Q: The target is a MaoC family dehydratase from Bacteroidota: MDKKSIEVGEKYFHQISFSQNDVIKFAELTNDTNPIHLDEEYASKSIFKKTIVPGFLSGAVFSKVFGTLFPGIGTIYLYQEMKFKKPVFVNENYLAEFEVLEIDKIKNRATIYCKLIDLVGTIYIEGKAIVMHPDRIN

The starting design is a 73-residue minibinder: GMTESEREVQSNINIIALLAQHLKKLFRELVAVGGKDPELYRELIRKMKGRLRVIKDVAKQTIRVLNRMEEAL

Folding the sequences together gives this model.
């Protein structure tokens, strides 16, 4: 029995880590070959001191969660804003944290606050999405 | 197979377990530092408090999920 309309104030958590192989595959797919993501010598001379995960690769975790987990399969993604506050590094543990801020039951839409944090709560990406799901947002 | 609620509970338990493993390591370091380095001691306390705050949030949501599972009976 599916009783799973999401609710205002409901939270969801997803653990994620990124590998250098993920970064390489993203660069190959998108042709985003910025050496800040791929070249350790170049990155060592930057303000970051090592390679950083591309912002849209790390932010893609929100799409994964919305479309497969919360609200889940059938979610239609209508809007996303993201602020990139801190560099994301490979082989570090992060949490994607979500909170339902508003629900429009007539349009089956939710406004969801989303962030990528480390294990002590430091915010790396902060954003807001609007998603639609006729069965899970009503 | 597990229901969606059961998968969420499992995932949240795994998050709490990871944080607890980190807390154990931080606490050993905190005790080892003791009064020898007050700045490091304070930083270790801050790191532990941060992880405990995340555990608190995850646990609260997990209880909410468990309550919904119980109500469905």
């Amino acid at each position: 029995m599916d009783k799973k309309s999401i609710e205002v104030g409901e939270k969801y958590f997803h653990q994620i880590s990124f590998s250098q192989n993920d970064v390489i595959k993203f660069a190959e797919l998108t042709n985003d070959t910025n050496p800040i993501h791929l070249d350790e010598e170049y990155a060592s001379k930057s303000i970051f001191k090592k390679t950083i995960v591309p912002g849209f690769l790390s932010g893609a975790v929100f799409s994964k969660v919305f479309g497969t987990l919360f609200p889940g399969i059938g979610t239609i993604y209508l809007y996303q804003e993201m602020k990139f506050k801190k560099p994301v590094f490979v082989n570090e543990n992060y949490l994607a944290e979500f909170e339902v801020l508003e629900i429009d039951k007539i349009k089956n839409r939710a406004t969801i606050y989303c962030k990528l944090i480390d294990l002590v709560g430091t915010i790396y990406i902060e954003g807001k999405a609007i998603v639609m799901h006729p069965d899970r947002i009503n | 197979g597990m229901t969606e609620s059961e998968r969420e509970v499992q995932s949240n338990i795994n998050i709490i377990a990871l944080l607890a493993q980190h807390l154990k390591k931080l606490f050993r370091e905190l005790v080892a530092v003791g009064g020898k380095d007050p700045e490091l001691y304070r930083e270790l306390i801050r790191k532990m408090k941060g992880r405990l705050r995340v555990i608190k949030d995850v646990a609260k949501q997990t209880i909410r999920v468990l309550n919904r599972m119980e109500e469905a009976l």

How does it sit?

A: The structures and binding outcomes here all come from computation, not experiment. Two binder helices lie across the target's strands and loops. On the first, I15 touches target F13 and L95, while L18, L19 and H22 gather around target L119. On the second, R51 meets target L119 and V120, and V58 rests on target F13. Binder E4, D57, R64 and R68 form salt bridges with target R136, K11, E7 and E10, respectively.

Q: Does V54→I improve binding to the target?

A: Yes, it is predicted to. In the second helix, V54 only grazes a hydrophobic patch, whereas I54 settles against target L119 and V120. The extra carbon probably fills a gap, although binder L18 and H22 lose touch with L119 and R51 with V120. This becomes the best design so far.

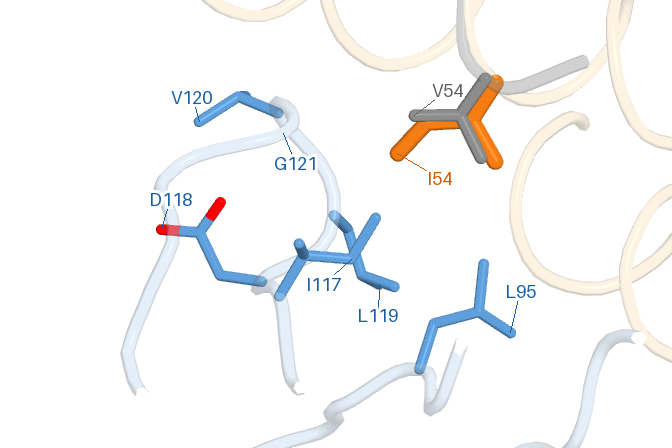
V54→I beside target L119 and V120, with the old side chain gray, the new one orange and target residues blue. Dashes in these pictures mark polar contacts in a single prediction; only those that persist from model to model count as bonds in the text.

Q: What does I54→E + R68→K do to binding?

A: It sharply weakens predicted binding, leaving no reliable pose. Glutamate brings a charge to hydrophobic target L119 and V120, a likelier culprit than lysine replacing the arginine paired with target E10, though neither substitution is tested alone.

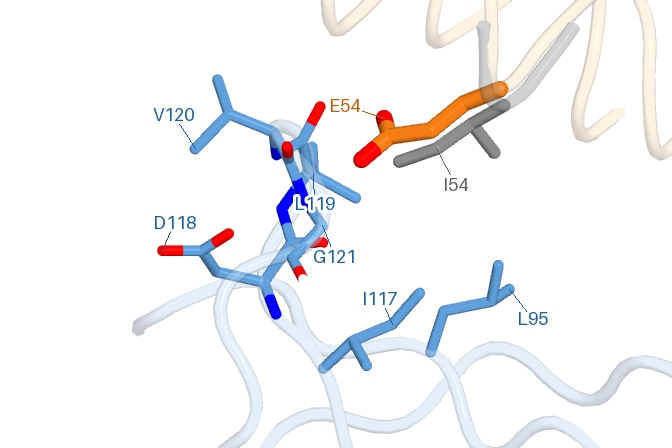
I54→E near target L119 and V120, overlaid on the earlier pose.

Q: Does binding get worse or better with D57→E?

A: Most likely neither. Both acids lie against target F13. The longer glutamate forms a salt bridge with target K11 and is no longer close to the like-charged E97, yet no gain is predicted, so D57 stays.

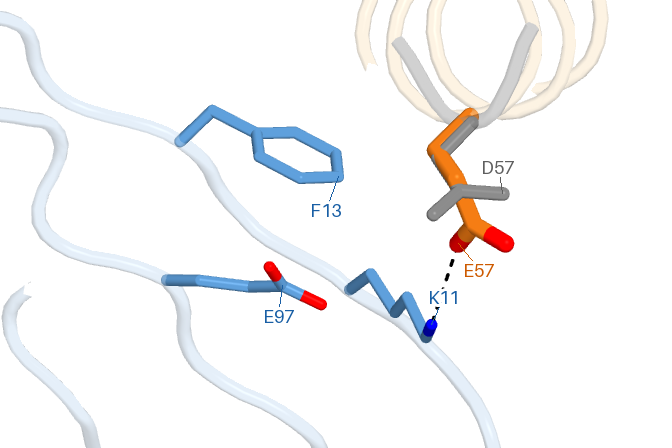
D57→E with target K11, F13 and E97.

Q: Is D57→N something I'd regret ordering?

A: Probably; predicted binding drops steeply, with no dependable placement. Asparagine is about the size of aspartate but neutral, which suggests that the negative charge near target K11 matters.

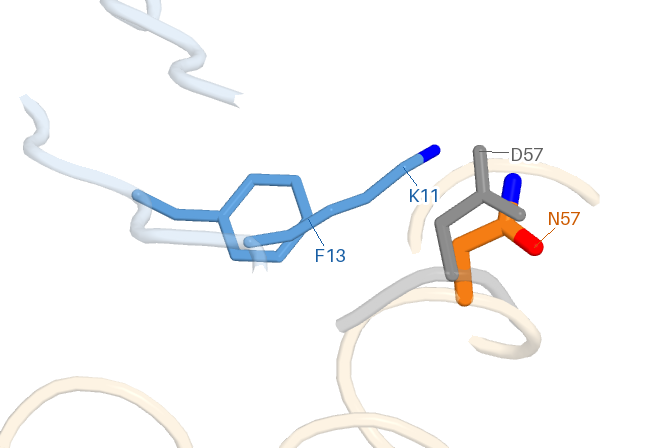
D57→N near target K11 and F13, overlaid on the earlier pose.

Q: I'm thinking about L19→M + R51→W. Worth it?

A: Probably not; binding is predicted to fall a long way. Both original residues touch target L119, and the candidate has no trustworthy pose. The bulky indole may crowd that loop, but this pair cannot separate the two effects.

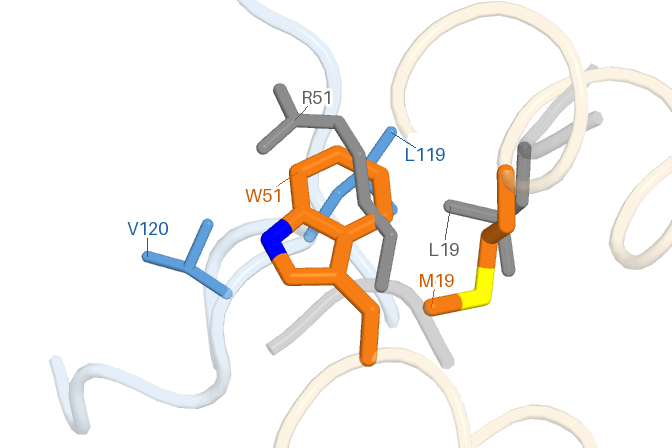
L19→M + R51→W beside target L119 and V120.

Q: Does L19→A + M69→L improve binding?

A: No, modelled binding gets worse. Alanine gives up L19's contact with target L119, while binder position 69 has no lasting contact either way. The lost hydrophobic packing is a plausible cause, despite contacts gained elsewhere.

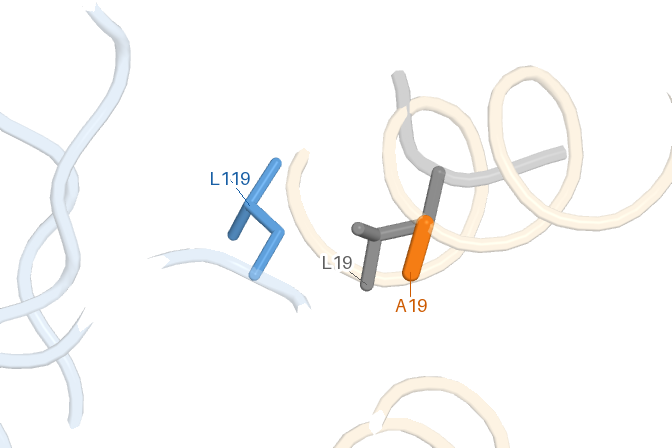
L19→A beside target L119.

Q: What does G50→D do to binding?

A: It greatly weakens predicted binding, and the pose becomes uncertain. Binder G50 just brushes target L119 and V120, so aspartate probably forces both bulk and charge into a tight, nonpolar space.

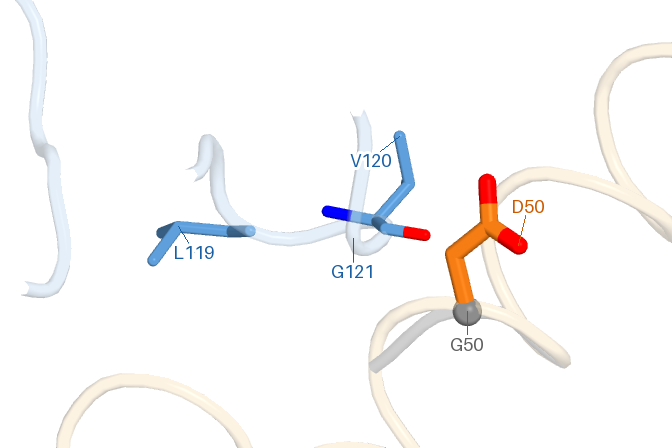
G50→D near target L119, V120 and G121, overlaid on the earlier pose.

Q: Is binding worse or better with D57→L?

A: Much worse, most likely, with no convincing pose predicted. Leucine might seem to suit target F13, but like asparagine it removes the charge. Of the residues tried here, only the acids hold up, perhaps because they complement target K11.

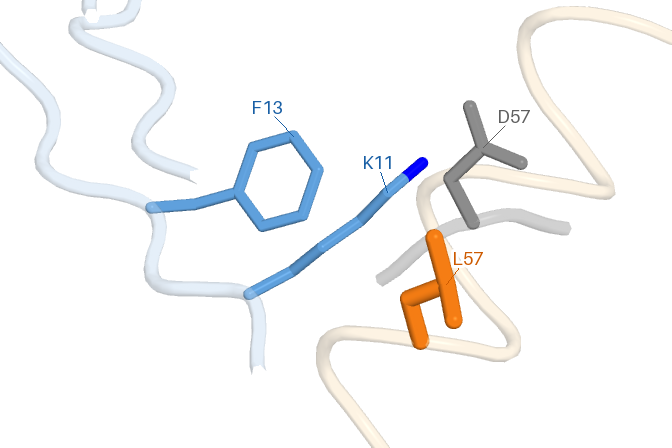
D57→L beside target K11 and F13.

Q: Would I regret ordering S5→D + I54→V?

A: Probably; computed binding gets worse. Binder S5 hydrogen-bonds to target D2, whereas aspartate hardly reaches that fellow acid. Valine keeps contact with target V120 but loses L119. Either loss could contribute.

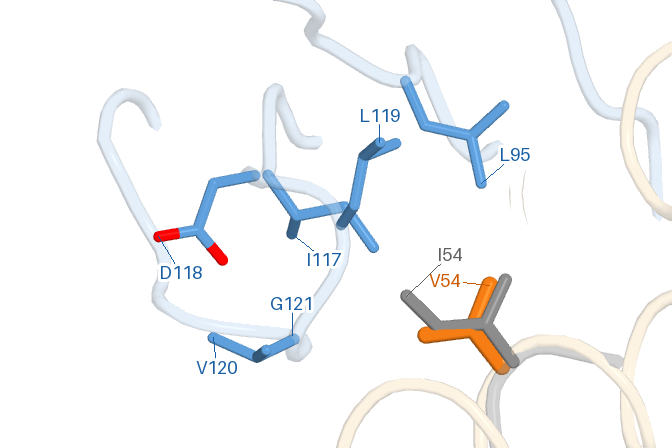
I54→V beside target I117, L119 and V120.

Q: What about L18→F + R68→F? Worth it?

A: Not for binding; no real change is expected. Binder L18 touches target Q15, and phenylalanine adds N93 and L119. F68 lies against target K3 and K4 but gives up the salt bridge to E10. A gain and a loss may cancel, and neither substitution is kept.

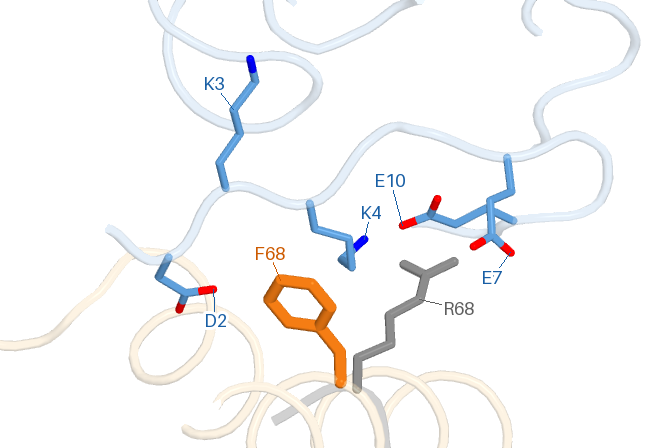
R68→F among target K3, K4, E7 and E10.

Q: Does R46→N + I54→V improve binding?

A: No, the prediction is worse. Binder R46 only skims target V120, and asparagine makes no stable contact. Valine again loosens the packing on target L119 and V120. Both reversions fit a preference for isoleucine, which stays.

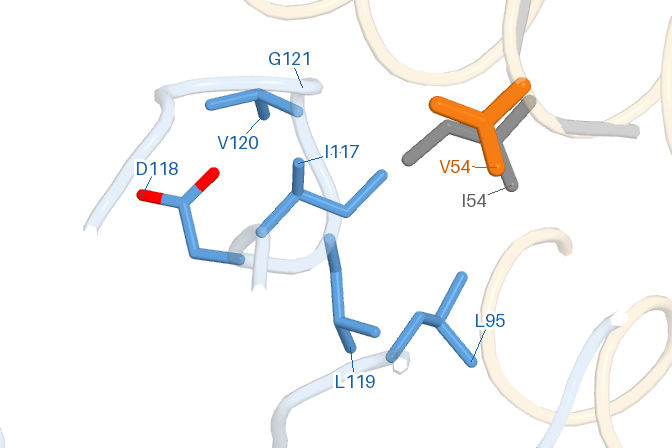
I54→V near target L95, I117, L119 and V120.

Q: What does R51→W do on its own?

A: It severely weakens predicted binding, and no credible pose remains. Tryptophan is thus enough to do the damage without L19→M. Its rigid rings probably cannot fit beside target L119 as flexible arginine does.

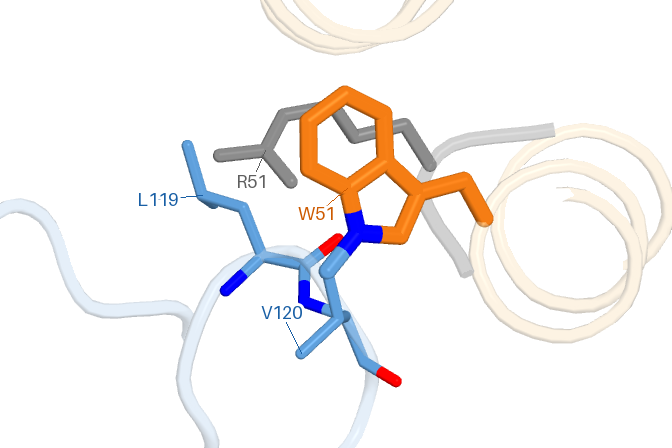
R51→W beside target L119 and V120.

Q: Does E8→R + A72→E make binding worse or better?

A: Better, according to the prediction. In the first helix, R8 keeps E8's contact with target Y12 and adds a salt bridge to E10, a hydrogen bond to the K11 backbone and packing against F70. Unlike alanine, E72 reaches target K3, but it sits near the like-charged D2. The contacts point to arginine, without isolating it. Both substitutions join I54 in the best design so far.

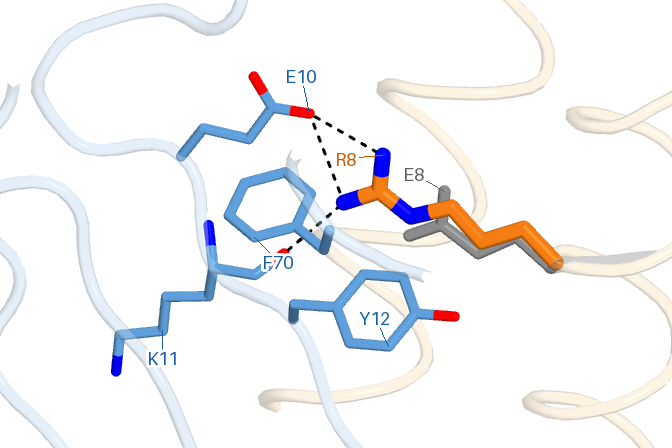
E8→R with target E10, K11, Y12 and F70.

Q: Is E4→P + E72→A an order I'd regret?

A: Not really; predicted binding is about unchanged. Proline trades the salt bridge with target R136 for contact with M1, and alanine withdraws from target D2 and K3. Neither glutamate looks essential, unless the effects offset each other. Both are retained.

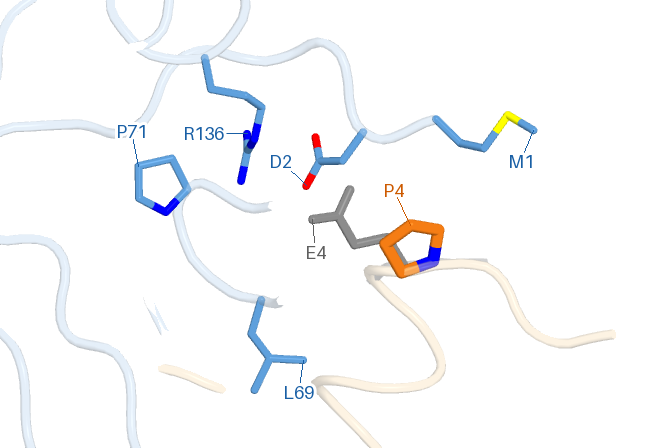
E4→P near target M1, D2 and R136.

Q: I'm considering N12→Y + R51→I. Worth it?

A: Probably, yes. A large gain in binding is predicted. Binder N12 scarcely meets target F13, whereas tyrosine packs against it and hydrogen-bonds to its backbone. I51 rests on target V120 instead of L119, and binder L18 and H22 regain L119. Compact, nonpolar isoleucine plausibly suits this loop, but the credit belongs to the pair, and both enter the best design so far.

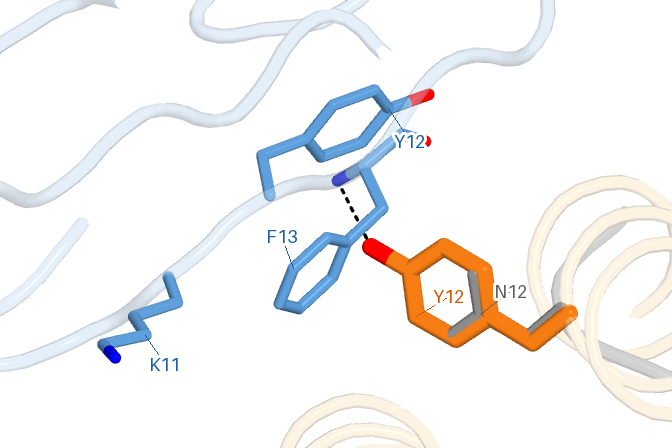
N12→Y beside target K11, Y12 and F13.

Q: Does L18→W improve binding?

A: No, it makes predicted binding worse. Tryptophan keeps leucine's contacts with target Q15, N93 and L119 and adds L95, so the contacts do not explain the decline. L18 stays.

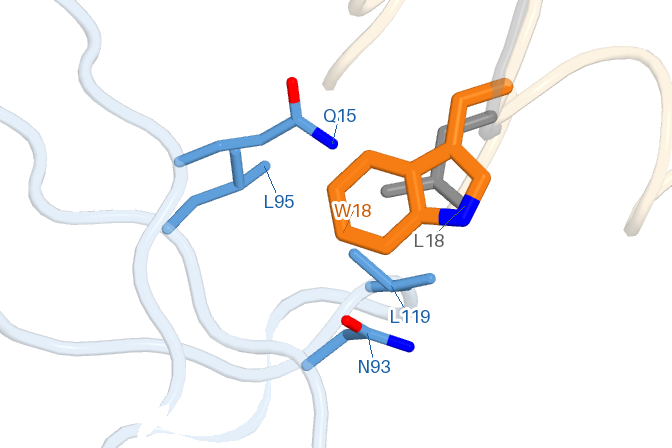
L18→W among target Q15, N93, L95 and L119.

Q: What does I51→W do to binding?

A: It weakens modelled binding by a wide margin. Tryptophan still touches target V120, and adds packing on L119 and a hydrogen bond to its backbone. Those contacts do not account for the drop, but every candidate with W51 fares badly, suggesting too much bulk. I51 stays.

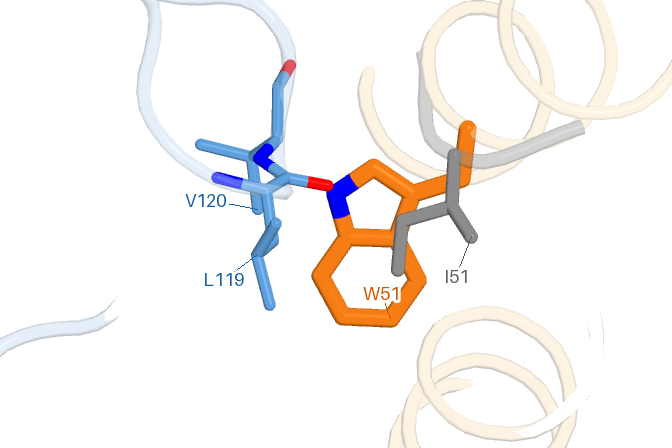
I51→W beside target L119 and V120.

Q: Which design comes out best overall?

A: The one carrying E8→R + N12→Y + R51→I + V54→I + A72→E. It is predicted to bind far better than the start, with a confidently modelled interface: GMTESERRVQSYINIIALLAQHLKKLFRELVAVGGKDPELYRELIRKMKGILRIIKDVAKQTIRVLNRMEEEL

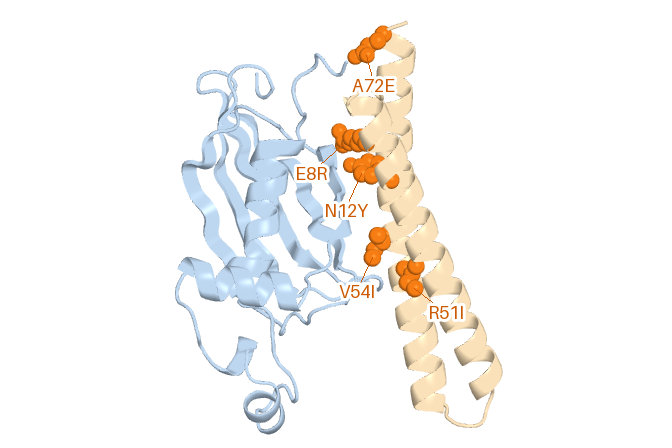
The final complex, with the target pale blue, the binder pale orange and side chains that differ from the start as orange spheres.

Q: What does this target want from a binder?

A: The predictions favor close hydrophobic packing around target L119 and V120, with isoleucine at binder positions 51 and 54, leucine at 18 and 19, and glycine leaving room at 50. Along the target's strand, they favor binder Y12 joining I15 and V58 on F13, R8 reaching E10 and the K11 backbone, and an acid at 57 near K11. Binder R64 and R68 add salt bridges to target E7, although support for R68 is weak, and the gains with R8, Y12 and I51 each come from paired substitutions.

They disfavor tryptophan at 18 or 51, a neutral residue at 57, an acid at 50 and probably 54, and smaller side chains at 54 and probably 19. Fit and charge appear to matter more than simply adding contacts.